Interviewer: We have a nanobody against RidA, an enamine deaminase from Pseudomonadota.

The target sequence is: MFDGYRAAFETYGFSPAVKSRGFLFISGQVGARPDGSAPDSVAEQTEWALKRVAELLRIAGLDLTDLVDVTSYHVDIETTLPEFMAVKKKFIQSPYPAWSIIGTSGLSRPELKVEIRAVAALRD

The starting design is: QVQLQESGGGLVQAGGSLRLSCAASGNPFDIYGMGWYRQAPGKEREFVAAIIGDDFTDYADSVKGRFTISRDNAKNTVYLQMNSLKPEDTAVYYCASGFGEYWGQGTQVTVSS

How does it sit?

Designer: The structures are models, so every effect on binding is a prediction. Numbering runs sequentially along each chain. The binder's CDR1 lies against target Pro16, Leu56 and Ile59, and CDR2 covers the helix carrying Trp48, Lys51 and Arg52. CDR3 and framework residues meet the target loop around Pro34 and Asp35.

Interviewer: Does Gly33 to Phe cost us any predicted binding?

Designer: Yes, a great deal. This CDR1 glycine only grazes target Pro34, and with phenylalanine no reliable pose emerges. There is probably no room for a ring.

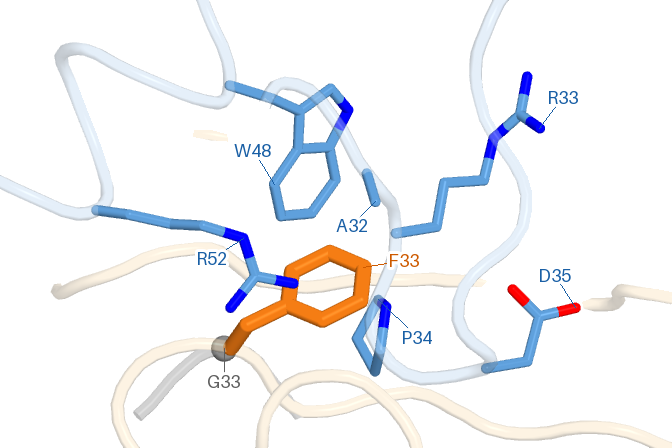
Gly33 to Phe overlaid on the earlier pose, old side chain gray and new orange, with target residues including Pro34 and Trp48 in blue. Dashes in these pictures mark polar contacts in a single prediction; the text follows the consensus of the predictions, so the two can differ.

Interviewer: Do Phe29 to Tyr and Gly98 to His together push predicted affinity up or down?

Designer: Down. The binder's Phe29 rests on a hydrophobic target patch including Leu24, Leu56 and Ile59, while Gly98 in CDR3 makes a backbone hydrogen bond to target Arg52. The variant's placement is uncertain, and either replacement could be responsible.

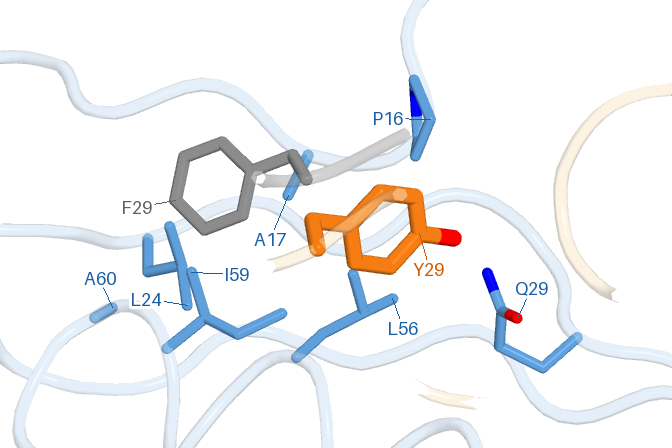
Phe29 to Tyr overlaid on the earlier pose, near target Leu24, Leu56 and Ile59.

Interviewer: Is the binder expected to bind better with Ile52 to Ser?

Designer: No, worse. This CDR2 isoleucine lies against target Trp48, Lys51, Arg52 and Glu55. Small, polar serine presumably cannot cover that surface, and the pose becomes doubtful.

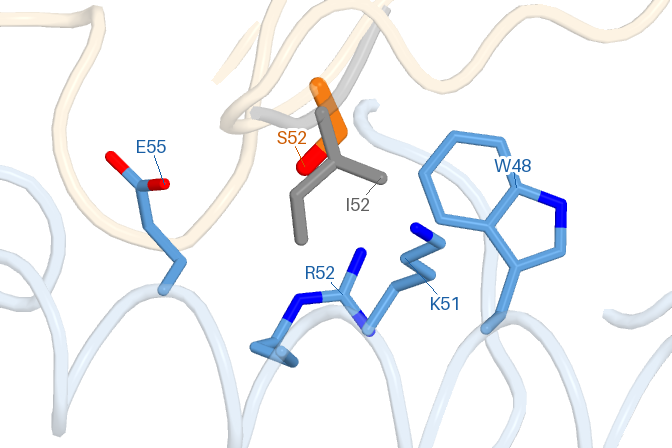
Ile52 to Ser, with target Trp48, Lys51, Arg52 and Glu55.

Interviewer: How does Phe56 to Gln look for binding?

Designer: Unremarkable, with predicted binding about unchanged. The CDR2 ring touches target Glu47, Trp48 and Lys51, whereas glutamine keeps only Lys51, adding a hydrogen bond to it. The binder shifts, with gains and losses elsewhere that may cancel. We keep phenylalanine.

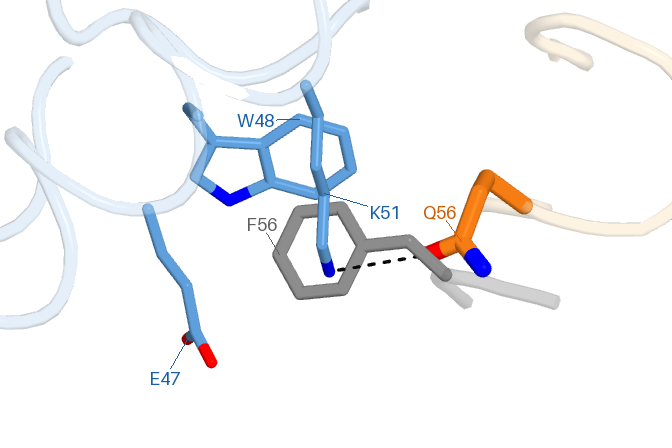
Phe56 to Gln, with target Glu47, Trp48 and Lys51.

Interviewer: Is Ala50 to Leu with Phe56 to Leu predicted to improve on the baseline?

Designer: No, it is a large step backward, with no dependable pose. Ala50 in CDR2 nestles against target Pro34 and Trp48, where leucine may be too big, though the lost ring at binder position 56 could contribute.

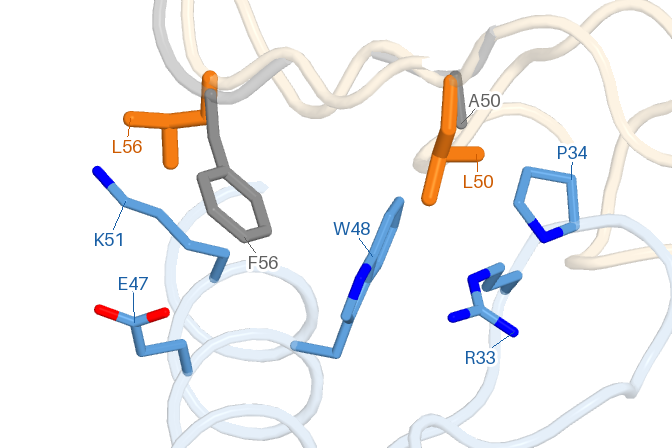
Ala50 to Leu and Phe56 to Leu overlaid on the earlier pose, near target Pro34, Trp48 and Lys51.

Interviewer: Would Gly98 to Val be a step backward?

Designer: Yes, predicted binding worsens and the pose is uncertain. A branched side chain may disturb the backbone that bonds to target Arg52.

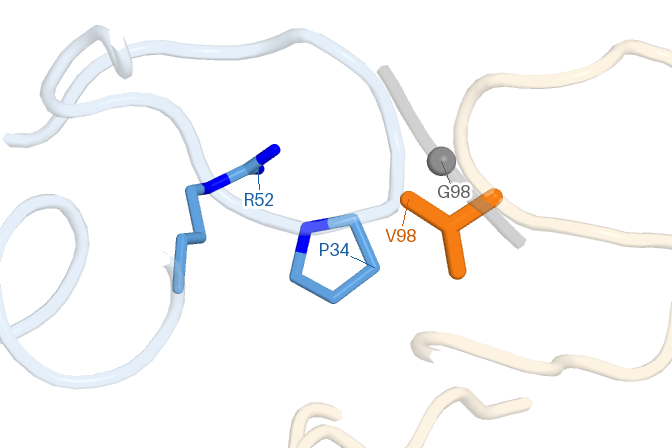
Gly98 to Val, with target Pro34 and Arg52.

Interviewer: Do Ala50 to Arg and Phe56 to Ser cost us anything?

Designer: Yes, a large loss is predicted, with no clear placement. Arginine brings bulk and charge beside target Pro34 and Trp48, while serine gives up the ring's packing. Their effects cannot be separated.

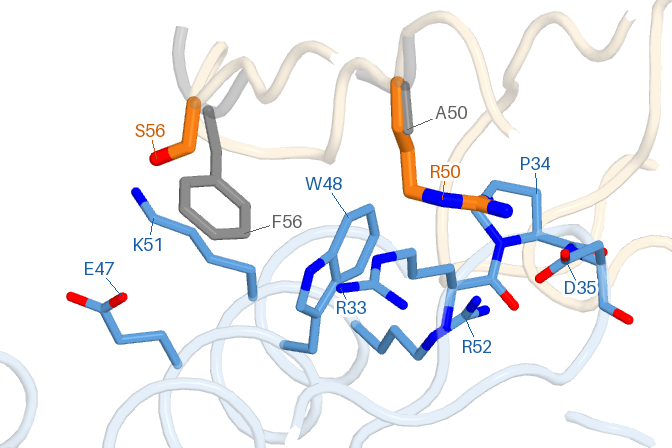
Ala50 to Arg and Phe56 to Ser overlaid on the earlier pose, near target Pro34, Trp48 and Lys51.

Interviewer: Which way does Gly98 to Ile move affinity?

Designer: Down, in the prediction. Like valine, isoleucine branches close to the backbone and yields no settled pose, suggesting little space near target Arg52.

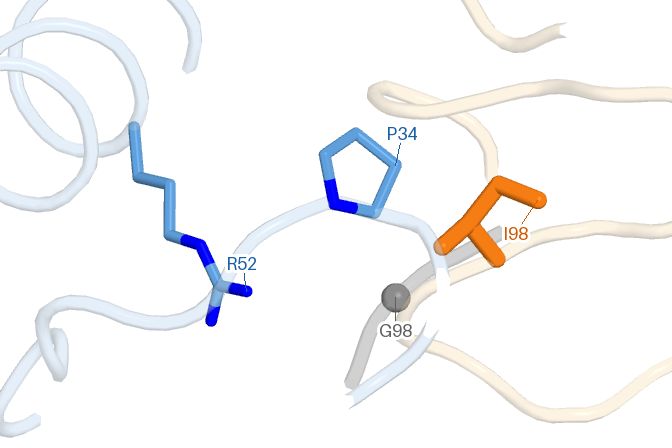
Gly98 to Ile, with target Pro34 and Arg52.

Interviewer: Is modelled binding better with Phe99 to Lys and Gly100 to His?

Designer: No, worse, and the pose is unreliable. In CDR3, Phe99 contacts target Val30, Ala32 and Arg52, and Gly100 hydrogen-bonds to Pro34, backbone to backbone. Lost aromatic packing or a crowded loop could each explain it.

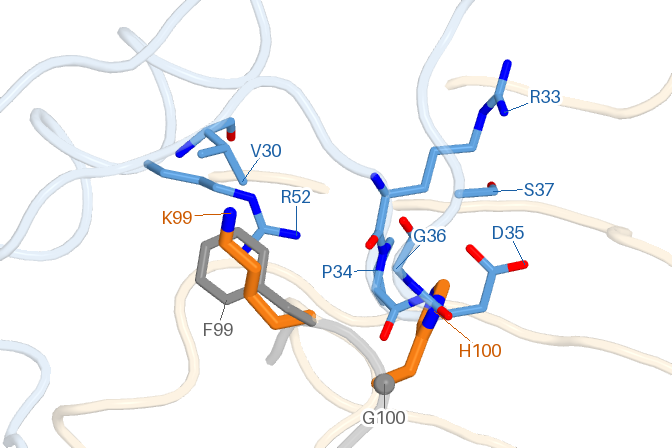
Phe99 to Lys and Gly100 to His overlaid on the earlier pose, near target Val30, Pro34 and Arg52.

Interviewer: How does Ala96 to Tyr look?

Designer: Poor; predicted binding deteriorates. This alanine at the base of CDR3 sits against target Pro34. Tyrosine is probably too large there, and the binder finds no convincing position.

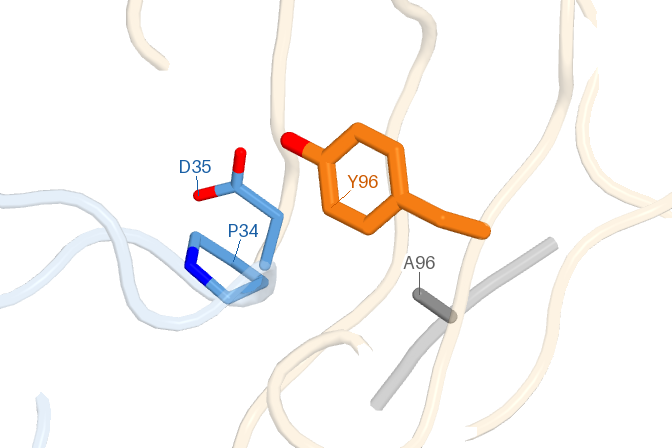
Ala96 to Tyr, with target Pro34 and Asp35.

Interviewer: Is Tyr32 to Asp predicted to beat the baseline?

Designer: Yes, it is an improvement and becomes the baseline. The CDR1 tyrosine touches target Pro16, Arg52, Glu55 and Leu56 and hydrogen-bonds to Gln29. Aspartate trades all that for a backbone hydrogen bond with Arg52, and the binder shifts. Its Phe29 loses packing, but its Ile31 reaches target Leu56 and its Phe99 gains a backbone bond to target Pro34. The benefit may come from this reseating.

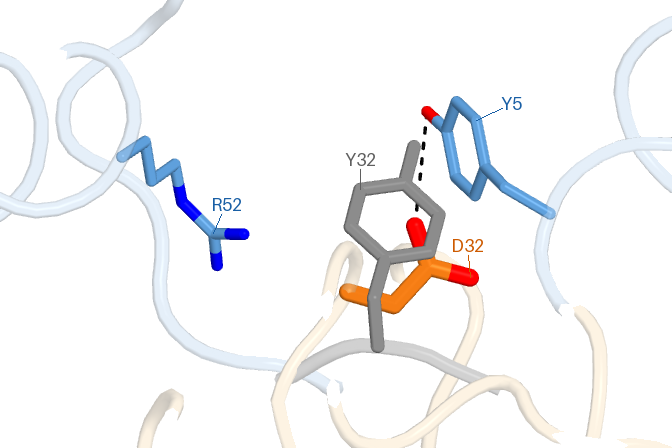
Tyr32 to Asp, with the old binder overlaid on the new pose, near target Tyr5 and Arg52.

Interviewer: Would Glu101 to Arg set us back?

Designer: Yes, predicted binding worsens. This CDR3 glutamate only brushes target Thr11, while arginine forms a salt bridge with target Asp3, and binder Ile52 regains contact with target Lys51. Those gains do not explain the decline.

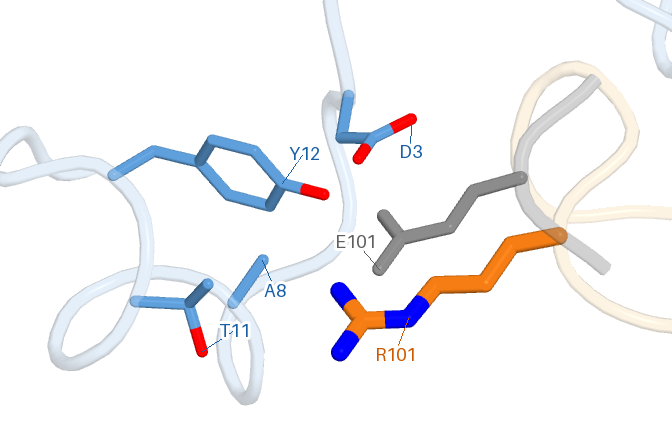
Glu101 to Arg, with target Asp3, Ala8 and Thr11.

Interviewer: Does Ile52 to Leu cost any binding?

Designer: No, it brings a large predicted gain, and we carry it forward. Isoleucine now touches target Trp48 and Arg52, and leucine adds Lys51. That contact alone seems insufficient, since the previous variant has it too. Leucine branches farther from the backbone and may fit the indole and neighboring carbon chains better.

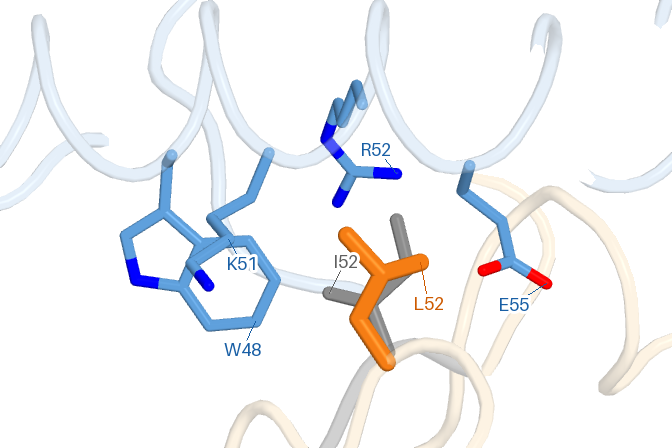
Ile52 to Leu, with target Trp48, Lys51, Arg52 and Glu55.

Interviewer: Does Gly98 to Asn send predicted affinity up or down?

Designer: Sharply down. Glycine now just skims target Pro34, and asparagine finds no lasting partner. The binder moves, pulling its Ile31 off target Tyr5 and Leu56 and breaking its Asp32 bond to target Arg52. Even this polar side chain may be too bulky.

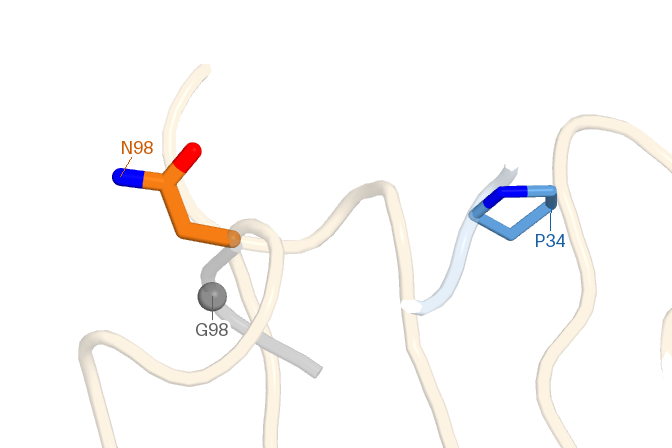
Gly98 to Asn, with target Pro34.

Interviewer: On this baseline, is binding better with Glu101 to Arg?

Designer: No, it is again predicted to be worse. Glutamate lightly touches target Ala7 and Ala8, while arginine holds no stable contact. The pose shifts, costing those same Ile31 and Asp32 contacts and putting binder Asp32 near the like charge of target Glu55.

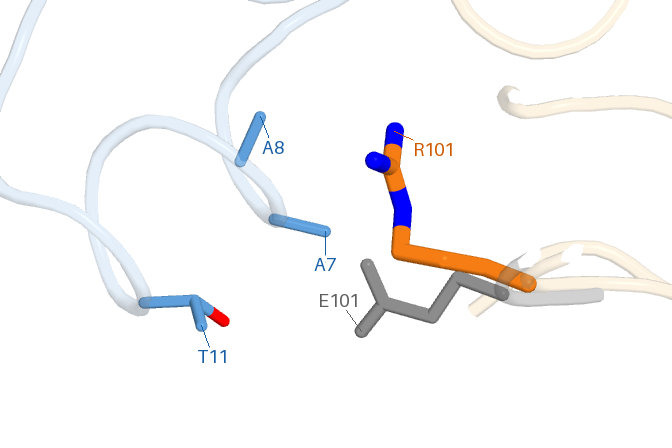
Glu101 to Arg, with target Ala7, Ala8 and Thr11.

Interviewer: How does Gly26 to Ala with Gly98 to Ser look?

Designer: Promising: predicted binding improves, and both join the baseline. Position 26 in CDR1 has no consistent target contact either way. Ser98 settles against target Arg6, although binder Asp58 loses its salt bridge to target Arg33. Serine may be small enough to fit, but neither replacement can be credited alone.

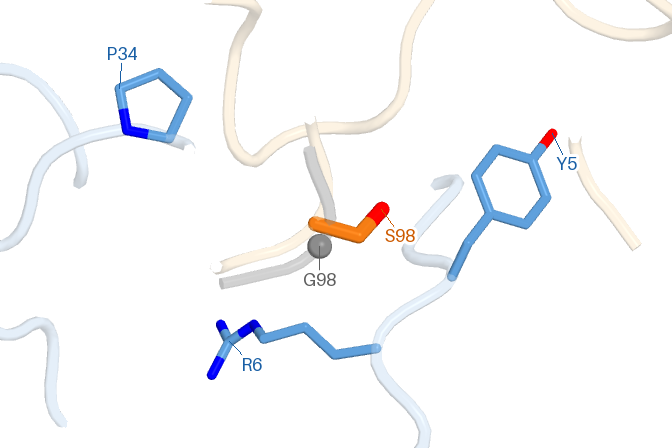
Gly98 to Ser, with target Tyr5, Arg6 and Pro34.

Interviewer: Is Asp58 to Met with Phe99 to Lys an improvement?

Designer: No, a large predicted step backward, without a trustworthy pose. Asp58 in CDR2 hydrogen-bonds to target Trp48, despite lying near Glu44, and methionine cannot match that bond. Phe99 lies against target Arg6, Val30, Ala32, Gly36 and Arg52, where the arginines might repel lysine. Either change could matter.

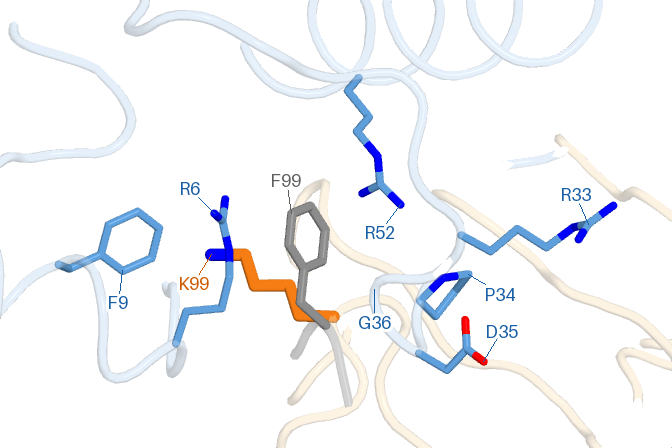
Phe99 to Lys overlaid on the earlier pose, near target Arg6, Gly36 and Arg52.

Interviewer: Would Phe56 to Lys with Gly100 to Asn be a step backward?

Designer: Yes, predicted binding worsens greatly, and the placement is unclear. Lysine replaces the ring with a positive charge near target Lys51. Asparagine may strain the backbone that bonds to target Pro34 and Asp35. The blame cannot be divided.

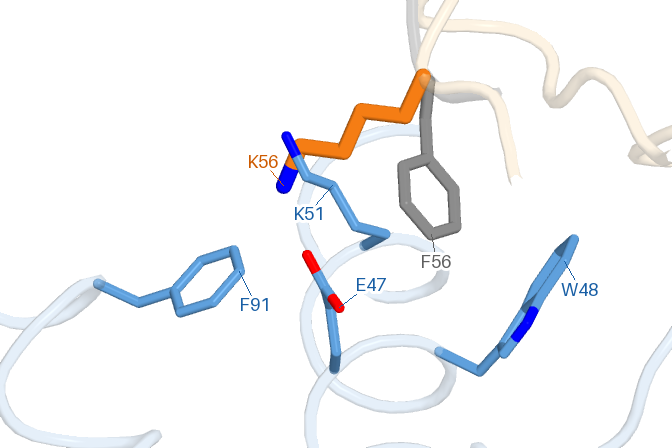
Phe56 to Lys overlaid on the earlier pose, near target Glu47, Trp48 and Lys51.

Interviewer: Which design comes out best?

Designer: The one combining Gly26 to Ala, Tyr32 to Asp, Ile52 to Leu and Gly98 to Ser. It is predicted to bind far better than the start, with a confidently modelled interface.

Its sequence is: QVQLQESGGGLVQAGGSLRLSCAASANPFDIDGMGWYRQAPGKEREFVAAILGDDFTDYADSVKGRFTISRDNAKNTVYLQMNSLKPEDTAVYYCASSFGEYWGQGTQVTVSS

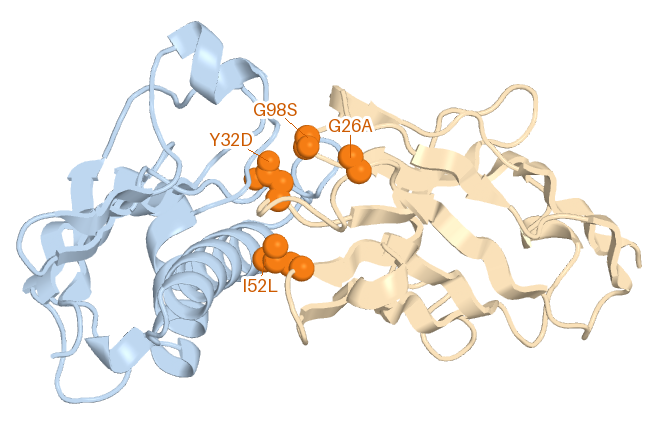
The final complex, target pale blue and binder pale orange, with side chains that differ from the start as orange spheres.

Interviewer: What does this target want from a binder?

Designer: The predictions favor hydrophobic cover for target Trp48 and its helix, above all from binder Leu52, alongside Ala50 and Phe56, although glutamine is tolerated at 56. Against the target's Pro34 and Asp35 loop, they favor binder Phe99 and Gly100 for backbone hydrogen bonds, supported by framework Tyr37. In CDR1, Ile31 covers target Pro16 and Leu56, and aspartate is preferred to tyrosine at 32, ending in a salt bridge with target Arg6.

They favor keeping binder positions 33, 96 and 98 small, and probably 50 and 100, though those change only in pairs. The replacements to avoid are bulky ones at these sites, serine at 52 and arginine at 101.